Antibody variants against a PTS transporter IIB subunit

The antibody Fv considered here covers a patch of helices and loops on the PTS system lactose/cellobiose-family transporter subunit IIB. On this surface, positively charged arginine and lysine side chains lie among small and polar residues. All structures and binding effects described are computed, not measured.

Target sequence: MNILLVCANGASTGVLVEKMKNFCSEHEKLKTKTINIEATSFENLKSYIQANDTDVVLVAPQIRFKEDDVVEACKNYKIAVGLIDTKHYGRMDAPSVMKSAIELYKNR

Starting design: VH: QVQLVQSGAEVKKPGASVKVSCKASGYTFTDYEINWVRQATGQGLEWMGWIDPDNGNTGYAQKFQGRVTMTRNTSISTAYMELSSLRSEDTAVYYCARLYYTKYGAEFDYWGQGTTVTVSS VL: QSVLTQPPSVSAAPGQKVTISCSGSSSLLGAYVVSWYQQLPGTAPKLLIYDNNKRPSGIPDRFSGSKSGTSATLGITGLQTGDEADYYCGTVDFGEGLGFVFGGGTKLTVL

The predicted pose of the binder on its target:
């Protein structure tokens, strides 16, 4: 499963990505699965998804006004798009963000 | 009826520490963060940090990092803020406030009455 | 120095209308909803407006809020002498290690 976080430009999204990777590496069921988690800017979104297999795109709440543009950029791919919950993002709640990504993946 | 009731006024000398308490009632204490905000005389509101009472996790404004400690005691529904190495510019009214998350942000829906801390030599 | 900019003061006569502005960056007011707080003299702040334009129970409809782009506005109509207070906008700030930020505040005088 390939997860991409789309952000404006910020260190906080990189911290969240690292916490998500750590959560997956320590979680009993997830540590045995191939899960790739990366971040990119909105400006690089189109080039990233053209070059890399992507299953789920999570939009950072700082750029929620771009969510429709992200959906449009992803429309010709089998990619589920969702917004990261404001509380989960602001408090770096990696377990809850991973749960949302898995739900999006299952329902795509 | 949600209430946040804070401890009484404090007078401190420079270099001392102060610990302000905030007792919550009328709701499930562990369901909402408590944040701390201070206000020097004639000045605006200054956000200091947050505590999640459920797990004890905290976050502090960079200005206070290394000097502030936020704790809680869930058995008595009470949050605490301790500020160390006090200076005269720490003279302020200190508020606790309950943080309520919405879909696209958060706000402080209930505030304590404030605790005046005076730092003088 | 606040990343949310408010005028330091505004004034109007009883019965009149006033607006108070709050300006921020696209990463703050462009991304997140704004809340407004009233602080009457000698008291704690009180939530006045949340989610840009919603009133908590007990706040009369002469208080209104709006947000467009990176600017938010508090409107007060039918001004009363009891509205004389300091008014703060606020929003979450999850970048740069802060959790919440307030505007510098606006003193409303009712003359």
């Amino acid at each position: 499963m390939n997860i991409l976080l789309v952000c404006a430009n910020g260190a906080s999204t990189g911290v969240l990505v690292e916490k998500m990777k750590n959560f997956c590496s320590e979680h009993e069921k997830l540590k045995t699965k191939t899960i790739n988690i990366e971040a990119t800017s909105f400006e690089n979104l189109k080039s990233y998804i053209q070059a890399n297999d992507t299953d789920v795109v999570l939009v950072a709440p700082q750029i929620r006004f771009k969510e429709d543009d992200v959906v449009e950029a992803c429309k010709n791919y089998k990619i589920a798009v969702g917004l990261i919950d404001t509380k989960h993002y602001g408090r770096m709640d990696a377990p809850s963000v991973m749960k949302s990504a898995i739900e999006l993946y299952k329902n795509r | 009826q949600v209430q946040l009731v804070q401890s009484g006024a404090e007078v401190k000398k420079p270099g001392a520490s102060v610990k302000v308490s905030c007792k919550a009632s009328g709701y499930t204490f562990t369901d909402y963060e408590i944040n701390w905000v201070r206000q020097a005389t004639g000045q605006g509101l200054e956000w200091m940090g947050w505590i999640d009472p459920d797990n004890g996790n905290t976050g502090y404004a960079q200005k206070f990092q290394g000097r502030v400690t936020m704790t809680r005691n869930t058995s008595i529904s009470t949050a605490y803020m301790e500020l160390s190495s006090l200076r005269s510019e720490d003279t302020a009214v200190y508020y606790c406030a309950r943080l309520y998350y919405t879909k696209y942000g958060a706000e402080f829906d209930y505030w304590g009455q404030g605790t005046t801390v005076t730092v003088s030599s | 120095q606040s990343v949310l900019t408010q005028p330091p003061s505004v004034s109007a006569a009883p019965g009149q209308k006033v607006t108070i502005s709050c300006s921020g960056s696209s990463s703050l007011l462009g991304a997140y909803v704004v809340s407004w707080y009233q602080q009457l003299p000698g008291t704690a702040p009180k939530l006045l407006i949340y989610d840009n334009n919603k009133r908590p129970s007990g706040i009369p409809d002469r208080f209104s809020g709006s947000k467009s782009g990176t600017s938010a506005t508090l409107g007060i109509t039918g001004l009363q002498t009891g509205d004389e207070a300091d008014y703060y906008c606020g929003t979450v700030d999850f970048g740069e290690g802060l959790g919440f930020v307030f505007g510098g505040g606006t003193k409303l005088t009712v003359l």

The prefixes H: and L: mark the binder's heavy and light chains, each numbered sequentially. Residues without a prefix belong to the target. Every design is made from the current lead and compared with it, beginning with the starting design.

Q: L:Ala31, in CDR-L1, rests against Gln62 and makes a backbone hydrogen bond with Arg64. What does L:A31Y do?

A: Predicted affinity is about the same, and the current lead stays. The tyrosine keeps both contacts, reaches Ala8 and hydrogen-bonds to Asn9, while the heavy chain gains contacts with Thr86 and Lys87. These additions bring no clear benefit, and the structure does not show why.

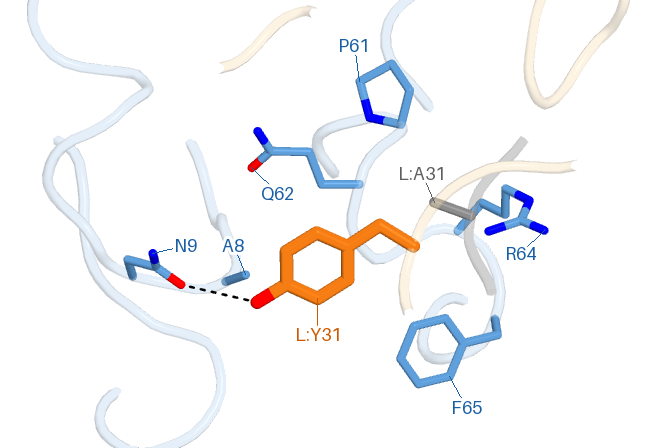
L:A31Y near Ala8, Asn9, Gln62 and Arg64, with the old side chain in gray, the new one in orange and target residues in blue. Only one of the repeated predictions is pictured each time, with dashes for its possible hydrogen bonds; the description keeps to bonds found in a majority of the models.

Q: H:Leu99, in CDR-H3, only grazes Arg91. How does H:L99D fare?

A: It scores below the current lead and is dropped. No reliable pose emerges. An acid near arginine sounds attractive, but the leucine may support the loop through nonpolar packing that aspartate cannot supply.

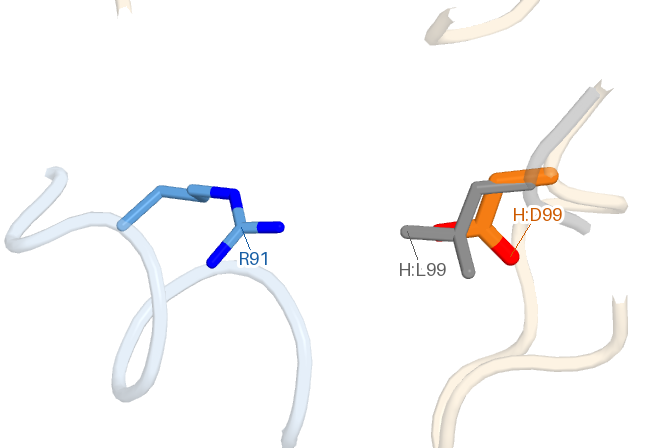
H:L99D beside Arg91, with the variant laid onto the earlier design's pose.

Q: H:Tyr104, also in CDR-H3, lies against Arg64. What follows from H:Y104K?

A: The replacement is expected to reduce affinity, so tyrosine stays. The new contacts are uncertain. An aromatic ring suits an arginine neighbor, whereas lysine would probably bring two positive charges together.

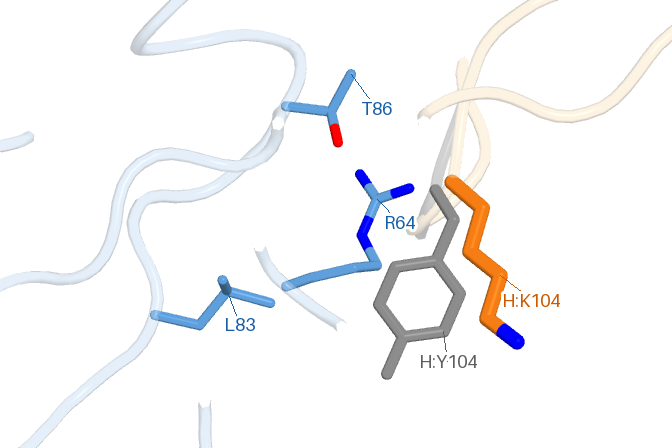
H:Y104K with Arg64, Leu83 and Thr86.

Q: H:L99E puts a longer acid where H:Leu99 brushes Arg91. What is the effect?

A: This is computed to be unfavorable, and leucine is retained. The complex cannot be modelled with confidence. Since both acids lose, the trouble is more likely charge or lost nonpolar packing than reach.

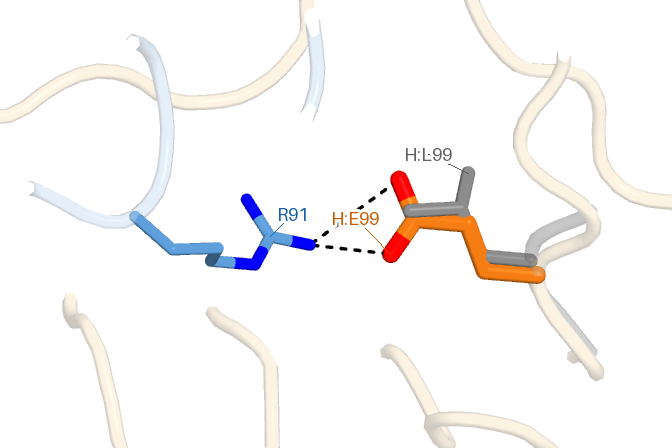
H:L99E next to Arg91.

Q: L:A31D places an acid at the alanine that contacts Gln62 and Arg64. How does it compare?

A: It scores about level with the current lead and is not adopted. Aspartate touches Asn9 in place of the old partners, and the heavy chain gains the same contacts as with L:A31Y. The position appears tolerant of quite different side chains.

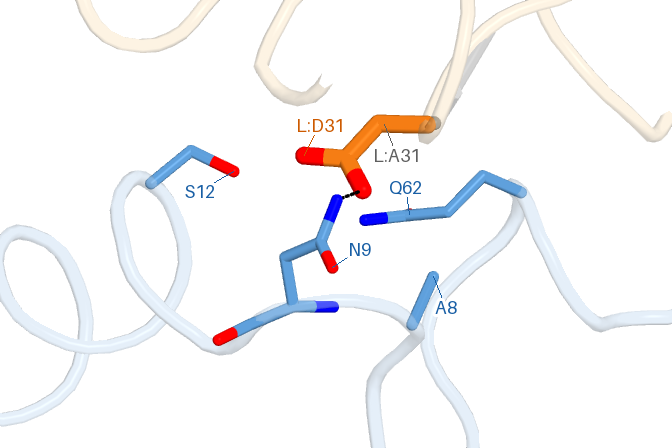
L:A31D near Ala8, Asn9, Ser12 and Gln62, with the old binder laid onto the new pose.

Q: H:Glu33, in CDR-H1, lies along Arg91 and forms a salt bridge with it. What happens with H:E33D?

A: Predicted affinity is lower, so glutamate remains. There is no dependable structure to inspect, but aspartate has the same charge and is one carbon shorter, which suggests that the salt bridge needs the extra length.

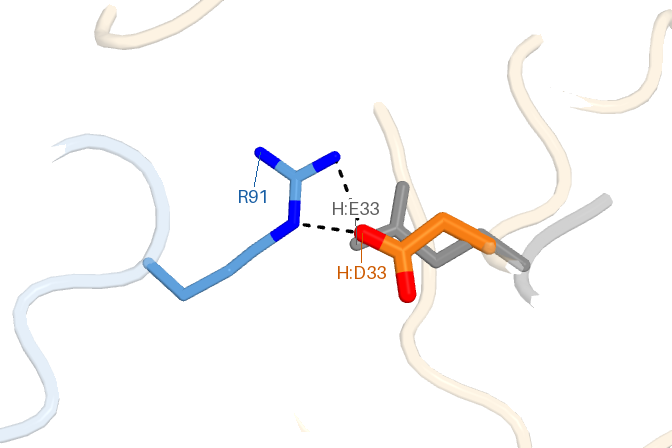
H:E33D alongside Arg91.

Q: In CDR-H3, H:Lys103 makes a backbone hydrogen bond with Thr86, which H:Gly105 just skims. What does H:K103T + H:G105L give?

A: The pair gives a predicted loss and is set aside. Its placement on the target is unresolved. Adding a branched threonine or removing a flexible glycine could distort the loop, but their effects cannot be separated.

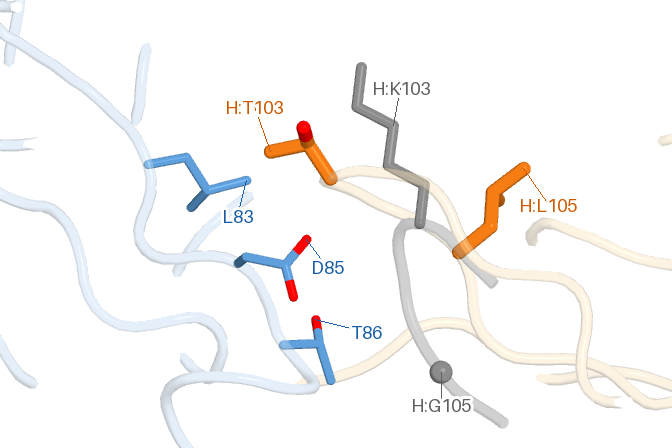
H:K103T + H:G105L with Leu83, Asp85 and Thr86.

Q: H:Tyr101, in CDR-H3, leans on Lys87 and hydrogen-bonds to Arg91. How does H:Y101W fare?

A: It scores far above the starting design and becomes the current lead. Tryptophan gives up the hydrogen bond but spreads across Thr86, Lys87 and Arg91. Its larger ring system probably covers more of the long lysine and arginine side chains, whose hydrocarbon stems and charged tips both suit aromatic partners.

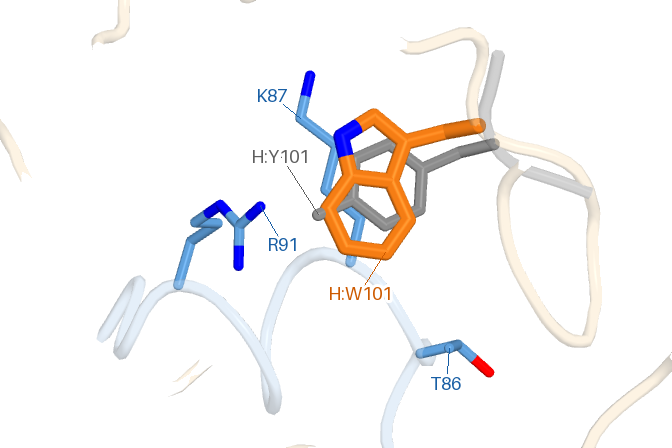
H:Y101W among Thr86, Lys87 and Arg91.

Q: L:Val92, in CDR-L3, has no consistent contact with the target. What is expected of L:V92F?

A: It is expected to enhance affinity and is carried forward. Phenylalanine reaches Gly90 and Arg91, plausibly filling space that valine leaves empty, since glycine lets a ring come close to the backbone. Neighboring contacts also shift: H:Trp101 meets Gly90, L:Phe94 replaces L:Tyr32 against Pro61, the backbone bond with Thr86 passes from H:Lys103 to H:Thr102, and L:Ala31 loses its bond with Arg64.

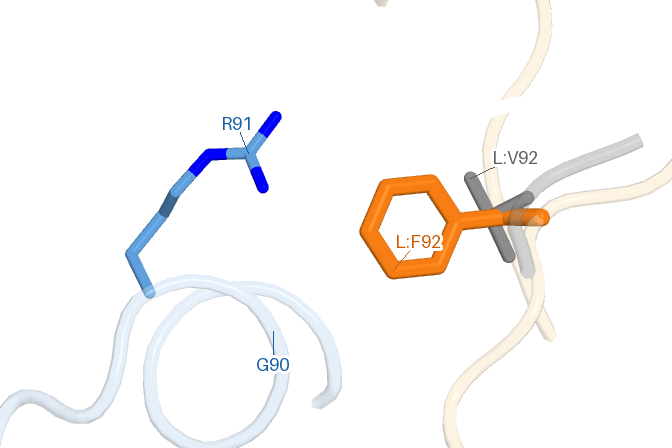
L:V92F with Gly90 and Arg91.

Q: H:Glu33 pairs with Arg91, and H:Thr102 in CDR-H3 has the backbone bond with Thr86. What does H:E33W + H:T102L do?

A: The predicted loss is large, and neither replacement is kept. No trustworthy pose is available. Removing the salt bridge is a likely cause, in keeping with H:E33D, though tryptophan's bulk or the new leucine may contribute.

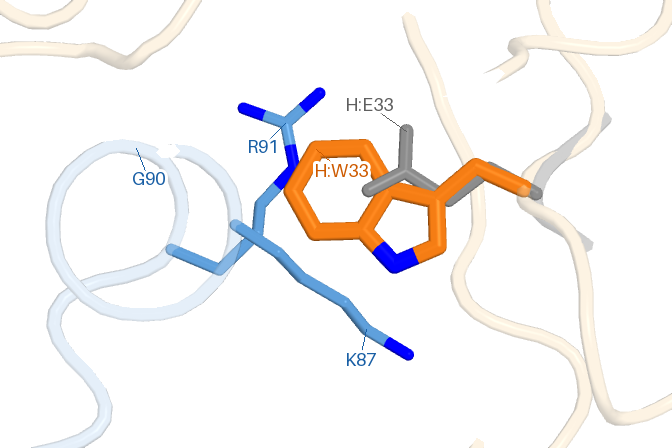
H:E33W near Lys87, Gly90 and Arg91, with the variant laid onto the earlier design's pose.

Q: H:Trp101 covers Thr86, Lys87, Gly90 and Arg91, while L:Tyr32 in CDR-L1 touches Gln62. How does H:W101Y + L:Y32F compare?

A: It scores far below the current lead, which stands. L:Phe32 still meets Gln62, but H:Tyr101 covers only Thr86 and Lys87, and L:Phe94 loses a backbone bond with Gln62. Given the effect of H:Y101W alone, the reversal probably explains much of the drop, although L:Y32F is not tested separately.

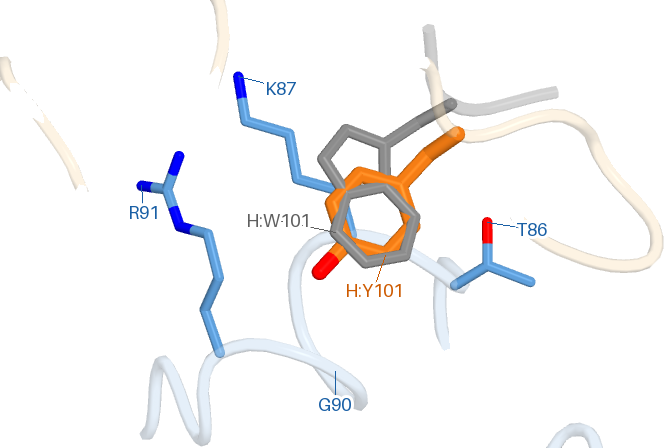
H:W101Y with Thr86, Lys87, Gly90 and Arg91.

Q: L:Tyr32 sits against Gln62, and L:Asn52 in CDR-L2 is at the edge of contact with Arg64. What comes of L:Y32N + L:N52D?

A: The pair is computed to be favorable, and this design becomes the current lead. L:Asn32 only grazes Gln62, as L:Asp52 does Arg64, but L:Gly95 gains backbone-to-backbone hydrogen bonds with Ala11 and Ser12. The smaller asparagine may let CDR-L3 settle closer, and the acid may attract Arg64 without a salt bridge. Neither can be credited alone.

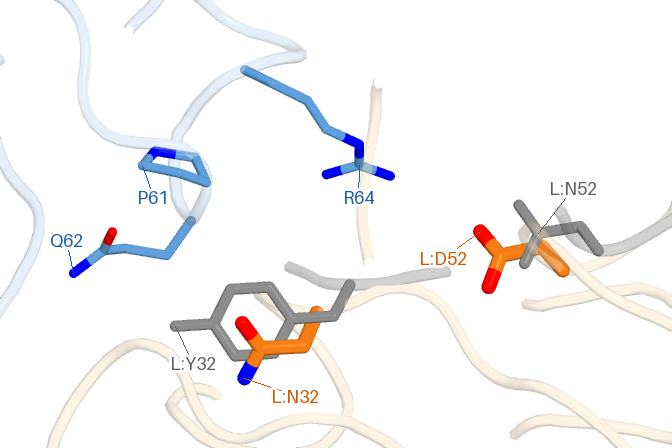
L:Y32N + L:N52D with Pro61, Gln62 and Arg64.

Q: L:Leu98, in CDR-L3, contacts Ser12 and Met92 and has a backbone hydrogen bond with Arg91. What does L:L98Y do?

A: Predicted affinity is lower, so leucine stays. Tyrosine keeps the Met92 and Arg91 contacts, reaches Tyr89 and Gly90, and hydrogen-bonds to the Ser12 backbone, while L:Ser27 gains a bond with Gln62. However, L:Phe94 loses its backbone bond with Ser12, and L:Gly95 loses those with Ala11 and Ser12. The larger ring may displace the loop, costing more than it adds.

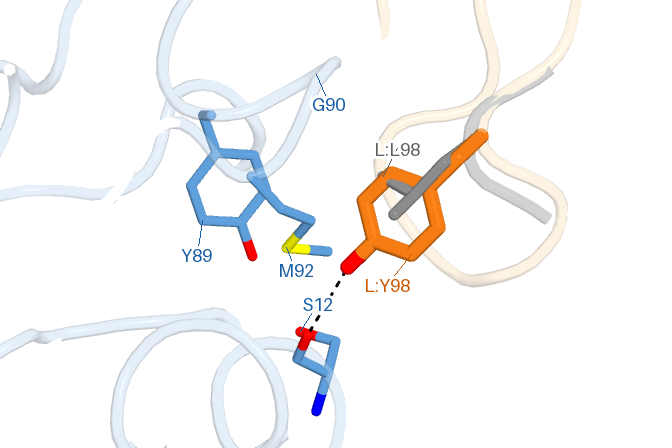
L:L98Y among Ser12, Tyr89, Gly90 and Met92.

Q: L:Phe92 rests on Gly90 and Arg91. How does L:F92A fare?

A: It is computed to be strongly unfavorable and is discarded. Alanine, like valine before it, makes no lasting contact with the target. Together these designs suggest that the position needs a side chain large enough to span the gap.

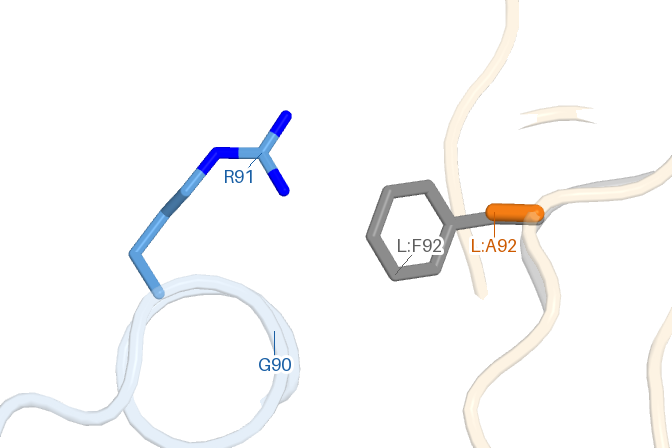
L:F92A beside Gly90 and Arg91.

Q: H:Lys103 now lies against Leu83. L:Phe94, in CDR-L3, nestles among Pro61, Gln62, Thr86, Tyr89 and Gly90, with a backbone bond to Ser12. What is the effect of H:K103I + L:F94Y?

A: A large predicted loss results, leaving the current lead in place. L:Tyr94 keeps the same partners, but H:Ile103 leaves Leu83 and only brushes Arg64 and Thr86, and L:Gly95 loses its bond with Ala11. A hydroxyl may fit poorly in that snug site, or isoleucine may disturb CDR-H3. The contacts do not settle which.

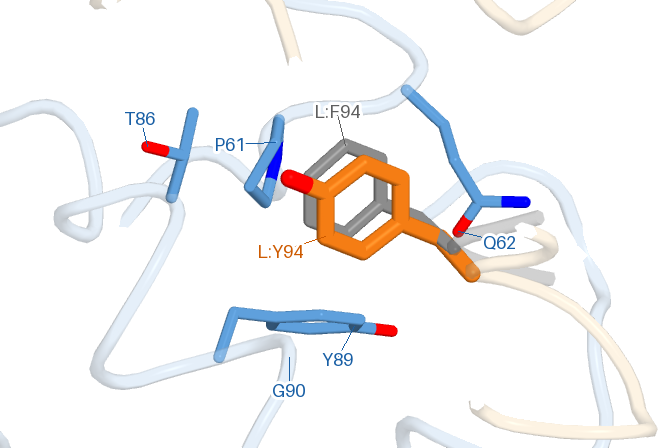
L:F94Y with Pro61, Gln62, Thr86, Tyr89 and Gly90.

The best design overall carries H:Y101W + L:V92F + L:Y32N + L:N52D. It scores far above the starting design, and its interface is predicted with confidence.

Final design: VH: QVQLVQSGAEVKKPGASVKVSCKASGYTFTDYEINWVRQATGQGLEWMGWIDPDNGNTGYAQKFQGRVTMTRNTSISTAYMELSSLRSEDTAVYYCARLYWTKYGAEFDYWGQGTTVTVSS VL: QSVLTQPPSVSAAPGQKVTISCSGSSSLLGANVVSWYQQLPGTAPKLLIYDDNKRPSGIPDRFSGSKSGTSATLGITGLQTGDEADYYCGTFDFGEGLGFVFGGGTKLTVL

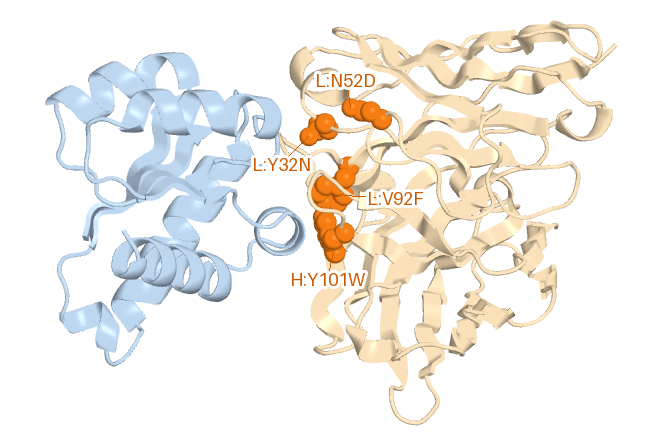
The whole final complex, with the target in pale blue, the binder in pale orange and side chains that differ from the start as orange spheres.

Against this target, the predictions favor aromatic packing over the stretch from Thr86 to Arg91. The clearest evidence is for the large rings of H:Trp101 and L:Phe92. They join H:Trp50 around Arg91, while H:Glu33 supplies an acid long enough for a salt bridge. Nearby, L:Phe94 links this stretch to Pro61 and Gln62, and H:Tyr104 offers Arg64 an aromatic partner. The predictions also favor a CDR-L3 that keeps L:Gly95 bonded to the Ala11 and Ser12 backbone, with the moderately sized L:Leu98 beside it. L:Asn32 and L:Asp52 are supported only as a pair, and L:Ala31 has room for variation.

The predictions argue against acids in place of H:Leu99, a shorter acid at H:Glu33, a positive charge in place of H:Tyr104, and smaller side chains at H:Trp101 or L:Phe92. H:Thr102, H:Lys103, H:Gly105 and L:Phe94 are best left alone, though that evidence comes only from paired replacements. Added bulk appears to help where it extends packing around Arg91 without costing the backbone bonds at Ala11 and Ser12.